Researcher: The binder covers a mostly helical surface on an FCD domain-containing protein from Microbacteriaceae, where nonpolar side chains lie among charged ones.

The target sequence is: MSAEADPLVFAREALVASSRFAIRDLGVHYAALTMAGTRLAARRAALSEVAAIRIRLAKLDTAVGQKPGASELSAWRQTMDDLQLELVALSQSARLTRDQMRLQAEFSPLLRLIDVDAGTRSRHRELFGSVLDAVEAGDEDAAGAATERLVGDAIDALDALRLQADDF

The starting minibinder, 79 residues long, is: MTDEEIVDRIIDYAIEFLKDNPGVTKHQLSIYSRAILREAINPDDPEYKPISERLNRRFDAQIDDAMEEVKKKKKKKKK

Structure prediction before any mutation:
């Protein structure tokens, strides 16, 4: 291990060390917190604030090529995380925002393992767009449901990847 | 509580979070700082905009130095 560890190597080691229950438990906590944030954002956010997030999301679509390098994938994940955090901040709850930052710091290294797949990136961008649609419409229940679908898809992908690693 | 005291407390919260979470980005900290302000002061309040601008200036002045300090300590601990 040199002075700078490859982030994907670190995330893969964490994934291999994790039980299926541990990954799902983290996902339950992440989903519950994010759902609370997006439900409140649907009630409290100004439409212009949601539109700003959507504009930045649209730019992600063109930023990453077919065979992205590690730096490009890292920037993609950082932007997705920042947009999610900005949306939770529109809940106007500093505590939810703080706790979202903590969970993102724990979850994001694992998410980088599934971000290598272009289909997964496209699907997650689309699912986050559905969360924005619900928030823009002021629909708390739809915002919660869309958030649950986004997080659940990510957890399913991580669980599938973990099962492949366990075969070794 | 004066505007300056409000801003001081918000910056303290951001730096406290940074010290416990050294991988957090400046952008994420700015989001957190604004969330604290919006919780404390209604955005429709005439006082909000001046305090928000003061917070932005103080954040820009102080957070880079705080982040460098945390990075420096992380580097020492790694050795």
């Amino acid at each position: 291990m040199s002075a700078e560890a490859d982030p994907l190597v670190f995330a893969r080691e964490a994934l291999v060390a994790s039980s299926r229950f541990a990954i799902r438990d983290l996902g339950v906590h992440y989903a519950a917190l994010t759902m609370a944030g997006t439900r409140l954002a649907a009630r409290r956010a100004a439409l212009s604030e949601v539109a700003a997030i959507r504009i930045r999301l649209a730019k992600l679509d063109t930023a990453v090529g077919q065979k992205p390098g590690a730096s490009e994938l890292s920037a993609w994940r950082q932007t997705m995380d920042d947009l999610q955090l900005e949306l939770v901040a529109l809940s106007q709850s500093a505590r939810l925002t703080r706790d979202q930052m903590r969970l993102q710091a724990e979850f994001s290294p694992l998410l980088r393992l599934i971000d290598v797949d272009a289909g997964t990136r496209s699907r997650h961008r689309e699912l986050f767009g559905s969360v924005l649609d619900a928030v823009e419409a002021g629909d708390e229940d739809a915002a919660g449901a869309a958030t649950e679908r986004l997080v659940g898809d990510a957890i399913d992908a991580l669980d599938a990847l973990r099962l492949q690693a366990d075969d070794f | 509580m004066t505007d300056e005291e409000i801003v001081d407390r918000i910056i303290d919260y951001a730096i406290e979070f940074l010290k416990d979470n050294p991988g957090v980005t400046k952008h994420q900290l700015s989001i957190y700082s604004r969330a604290i302000l919006r919780e404390a002061i209604n955005p429709d309040d005439p006082e909000y905009k001046p305090i928000s601008e003061r917070l932005n200036r103080r954040f820009d002045a102080q957070i880079d130095d705080a982040m460098e300090e945390v990075k420096k300590k992380k580097k020492k601990k790694k050795k």

How do they meet?

Modeller: The binder's second helix lies across target Leu85, Ala94, Thr97 and Met101, while Phe17 on its first helix meets target Arg98, Met101 and Arg102. All structures and binding outcomes here are computed, with no measurements behind them.

Researcher: Before I order methionine in place of binder Glu39, does it hurt binding?

Modeller: Yes, predicted binding suffers. Glu39, on the second helix, only grazes target Gln92 and Ala94, whereas methionine rests against Ala94. That closer contact doesn't explain the loss. The starting sequence remains the working design.

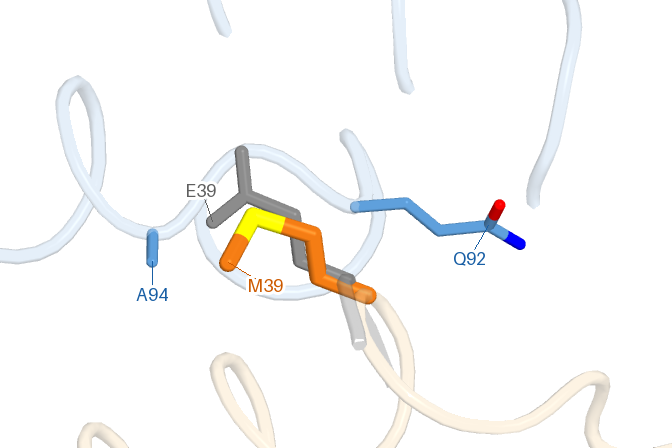
Methionine in place of Glu39 near target Gln92 and Ala94, with the old side chain gray, the new one orange and target residues blue. Dashes in these pictures mark polar contacts in a single prediction; the text counts only contacts that most of the models share.

Researcher: Take tyrosine in place of Thr25, tyrosine in place of Gln28 and glutamine in place of Tyr32. Does that mutant retain, exceed or fall short of the working design's binding?

Modeller: It is predicted to fall far short. Originally, loop residue Thr25 skims target Gln78 and Asp82. On the second helix, Gln28 hydrogen-bonds to target Asp82 and touches Leu85, and Tyr32 lies against target Arg98 and Met101. The mutant cannot be placed reliably, and no single edit can take the blame.

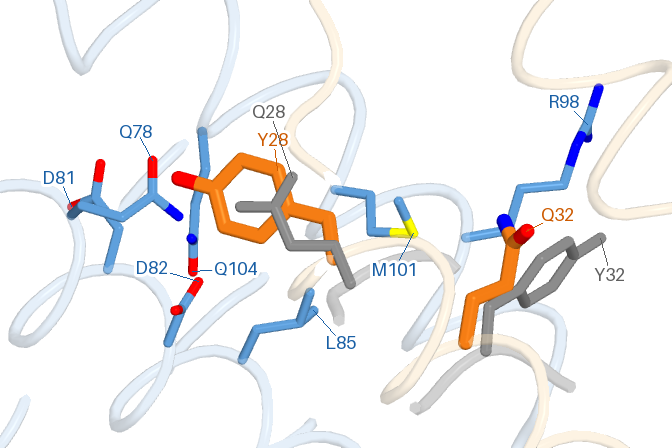
Tyrosine in place of Gln28 and glutamine in place of Tyr32, with target Asp82, Leu85, Arg98 and Met101.

Researcher: Does valine in place of Ile31 leave binding unchanged?

Modeller: No, predicted binding goes up. Both side chains reach from the second helix to target Leu85 and Glu86, so the contacts offer no clear reason. Valine, one carbon smaller, may fit more easily. It joins the working design.

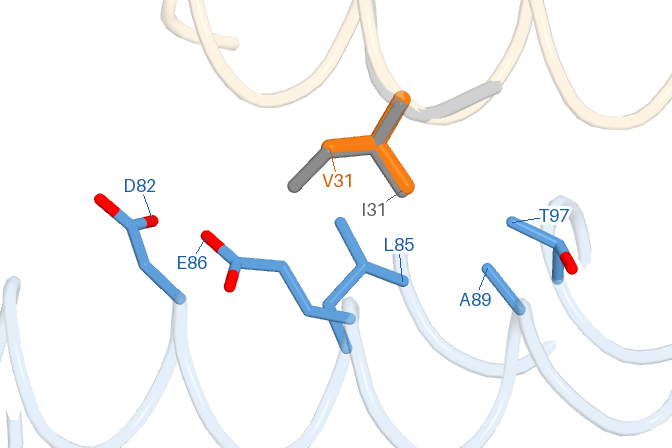
Valine in place of Ile31, with target Leu85, Glu86 and Ala89.

Researcher: Would glutamine in place of Asn21 hurt binding?

Modeller: Yes, modelled binding suffers badly. Asn21, in the loop after the first helix, brushes target Arg102. Glutamine leans on Arg102 and hydrogen-bonds to the target backbone at Met101. Binder Leu18 and Gln28 also gain contact with Met101, and binder His27 with target Glu86. However, binder Phe17 loses Met101 and Arg102, which may outweigh those gains.

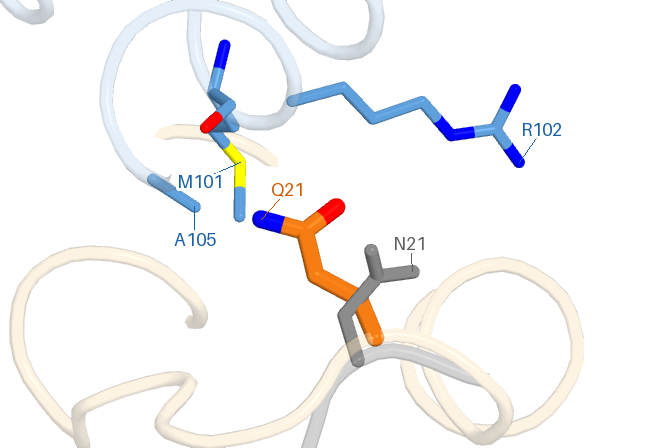
Glutamine in place of Asn21, with target Met101, Arg102 and Ala105.

Researcher: How does glutamate in place of Asp20 compare with the working design?

Modeller: It retains about the same predicted binding. Asp20, on the first helix, has no lasting target contact, while the longer glutamate forms a salt bridge with target Arg102. Exposed charge pairs often yield little because water competes for them, which may apply here. The working design keeps aspartate.

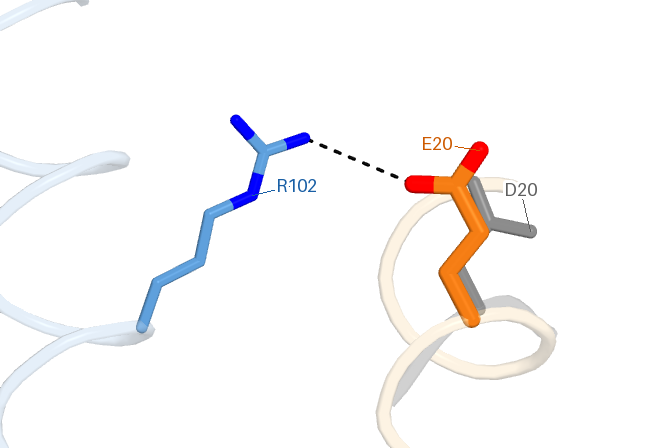
Glutamate in place of Asp20, with target Arg102.

Researcher: Is binding unchanged with arginine in place of Tyr32?

Modeller: No, computed binding drops sharply. The tyrosine ring lies against target Arg98 and Met101, and with arginine no dependable bound arrangement emerges. Losing that ring while bringing a positive charge near Arg98 is a plausible cause.

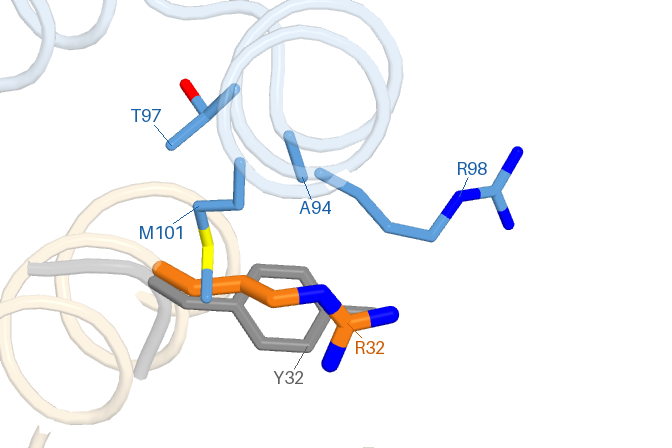
Arginine in place of Tyr32, laid onto the earlier design's pose, with target Ala94, Thr97, Arg98 and Met101.

Researcher: Before leucine in place of Ala35 goes on the order sheet, does it cost any binding?

Modeller: Yes, the predicted cost is large. Ala35, on the second helix, sits against target Ala94 and Thr97. Leucine keeps both and adds Gln92, and binder Gln28 gains target Met101, but binder Val31 loses target Glu86. Leucine may be long enough to shift how the helix sits.

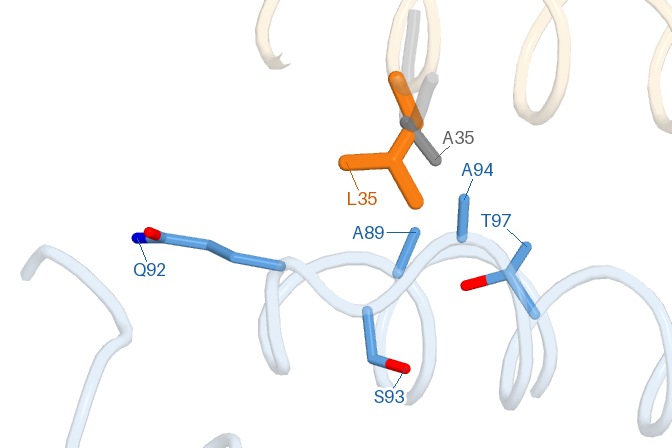
Leucine in place of Ala35, with target Gln92, Ala94 and Thr97.

Researcher: Does valine in place of Ala35 match, exceed or fall short of the working design?

Modeller: It exceeds it in predicted binding. Where alanine meets target Ala94 and Thr97, valine nestles against Ala89, Gln92, Ser93 and Ala94. Its compact branch probably fills the space beside this target loop without leucine's extra reach. The edit is carried forward alongside Val31.

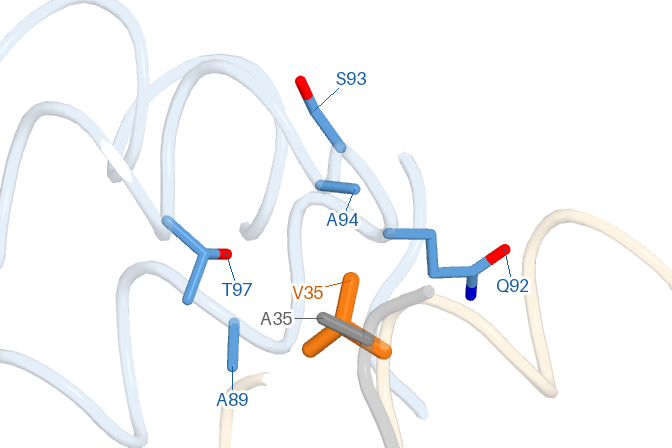
Valine in place of Ala35, with target Ala89, Gln92, Ser93 and Ala94.

Researcher: Does binding stay the same with glutamate in place of Asp20, glutamine in place of Asn21 and glycine in place of Arg38 together?

Modeller: No, modelled binding rises. Glu20 makes the salt bridge to target Arg102 that aspartate lacks, and position 21 trades a faint contact with Arg102 for one with target Ala105. On the second helix, glycine gives up Arg38's salt bridge to target Glu49 and its contact with Gln92. Binder Tyr32 gains target Thr97.

Binder Phe17 keeps its contacts this time, which may be why glutamine is tolerated. Glycine has no mutant of its own, so the credit belongs to the combination. All three edits enter the working design.

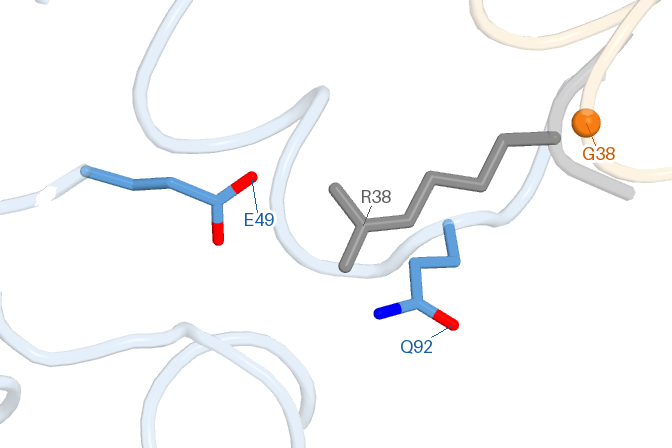
Glycine in place of Arg38, with target Glu49 and Gln92.

Researcher: Is there any harm in glutamine in place of Lys79?

Modeller: No, it is predicted to be essentially neutral. Neither residue engages the target from the binder's tail. Binder Gln28 regains a hydrogen bond to target Asp82, with no evident benefit, and lysine stays.

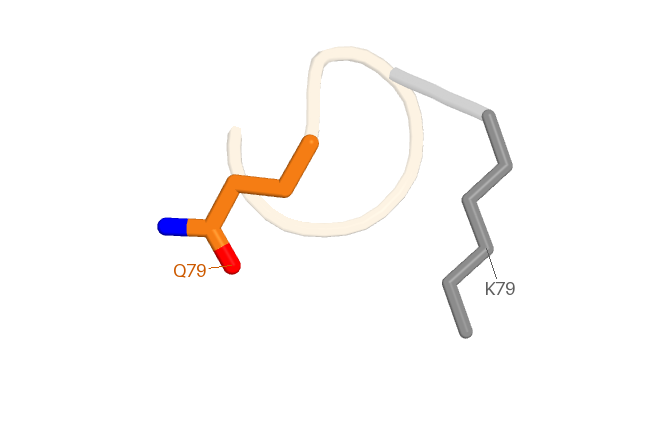
Glutamine in place of Lys79, with the old binder laid onto the new pose and no target residue close enough to draw.

Researcher: Where does phenylalanine in place of Gln28 stand against the working design?

Modeller: Its expected binding falls far short. Glutamine rests against target Leu85, whereas the mutant finds no convincing position on the target. A bulky ring with no polar group may suit this spot poorly, with the target's acidic Asp81 and Asp82 nearby.

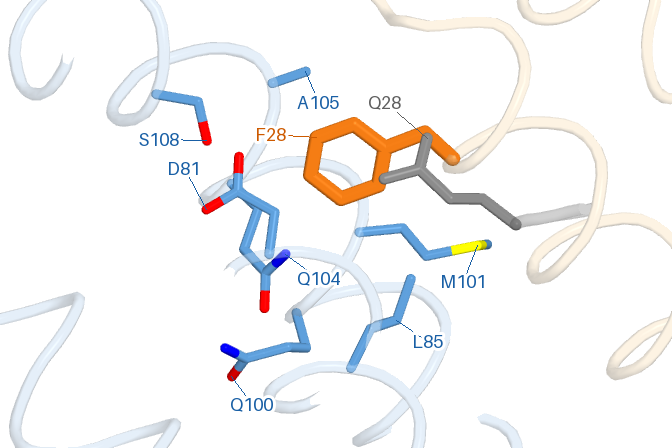
Phenylalanine in place of Gln28, with target Asp81, Leu85, Met101 and Gln104.

Researcher: Does alanine in place of Lys73 leave binding unchanged?

Modeller: Yes, predicted binding is about the same. This third-helix position makes no sustained target contact with either side chain. The edit is not kept.

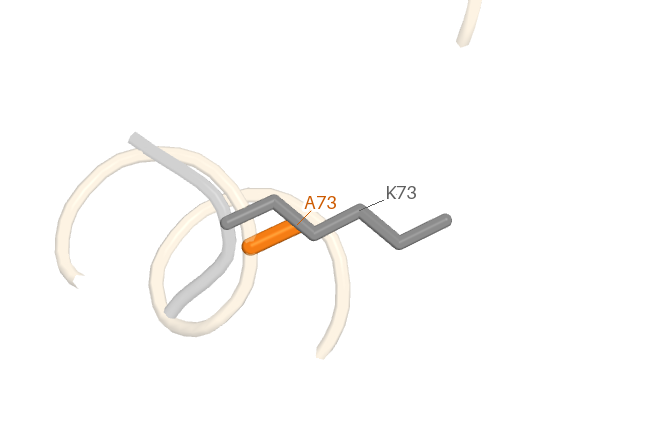
Alanine in place of Lys73, with no target residue near enough to show.

Researcher: If I order lysine in place of Asp65, does binding suffer?

Modeller: No, the computed effect is essentially neutral. This site is also on the third helix and off the interface before and after, which probably makes the charge reversal unimportant. Aspartate stays.

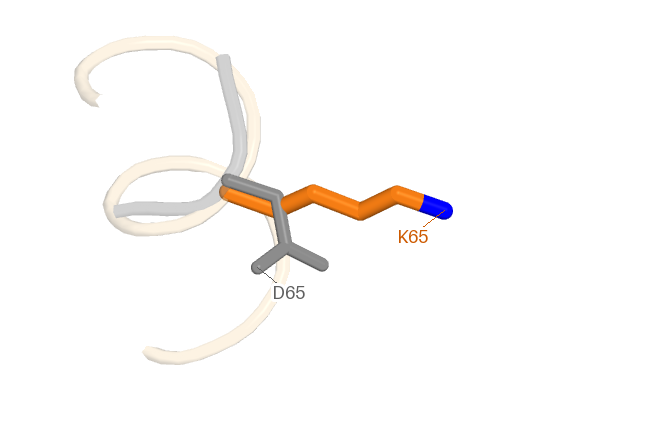
Lysine in place of Asp65, with no target residue within drawing range.

Researcher: Does histidine in place of Gln28 retain, exceed or fall short of the working design's binding?

Modeller: It retains it, by prediction. Histidine keeps glutamine's contact with target Leu85, adds Asp81 and Asp82, and hydrogen-bonds to Asp82. A ring therefore seems acceptable here if it is small and polar. The added contacts bring no clear gain, so glutamine stays.

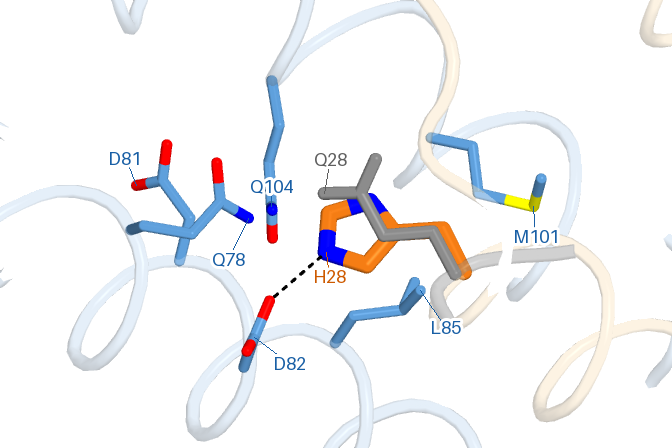
Histidine in place of Gln28, with target Asp81, Asp82 and Leu85.

Researcher: Is binding unaffected by arginine in place of Gln21?

Modeller: No, predicted binding goes down steeply. Glutamine only skims target Ala105, and the arginine mutant has no trustworthy placement. Repulsion from target Arg98 and Arg102 is possible, though there are no contacts to confirm it.

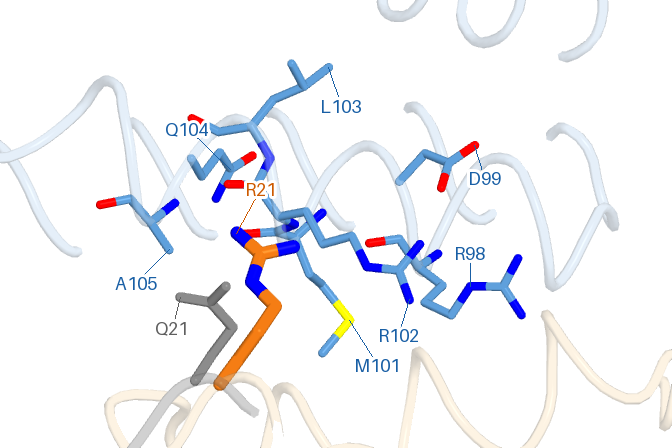
Arginine in place of Gln21, laid onto the earlier design's pose, with target Arg98, Met101, Arg102 and Ala105.

Researcher: Which design is best overall?

Modeller: The one carrying Glu20, Gln21, Val31, Val35 and Gly38. It is predicted to bind far better than the start, with a confidently modelled interface.

Its sequence is: MTDEEIVDRIIDYAIEFLKEQPGVTKHQLSVYSRVILGEAINPDDPEYKPISERLNRRFDAQIDDAMEEVKKKKKKKKK

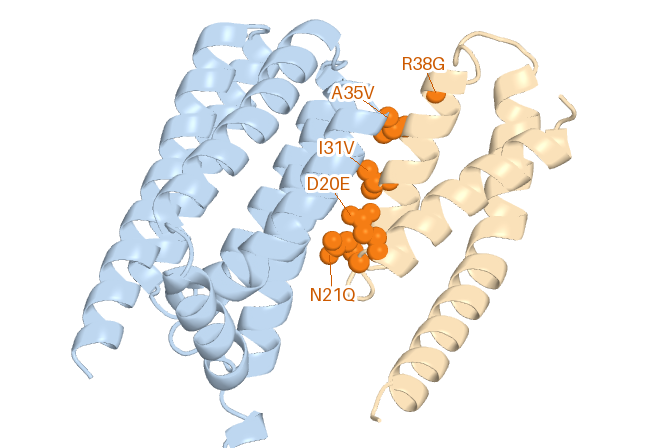
The whole final complex, with the target pale blue, the binder pale orange and side chains that differ from the start as orange spheres.

Researcher: What does this target want from a binder?

Modeller: The predictions favor compact nonpolar side chains on the second helix: Val31 against target Leu85, and Val35 beside target Ala89 and Ala94. They favor keeping the aromatic Phe17 and Tyr32 against target Arg98 and Met101, although Phe17 itself is never edited.

Polar residues suit the edges. Binder His27 hydrogen-bonds to target Glu86, binder Glu39 to the backbone of target Ala94, and position 28 takes glutamine or histidine. Binder Glu20 pairs with target Arg102, but a gain appears only together with Gln21 and Gly38. The edits at binder positions 65, 73 and 79 make little difference.

The predictions argue against arginine at binder positions 21 or 32, phenylalanine at 28, leucine at 35 and methionine at 39, and against adding contacts at the expense of Phe17's packing.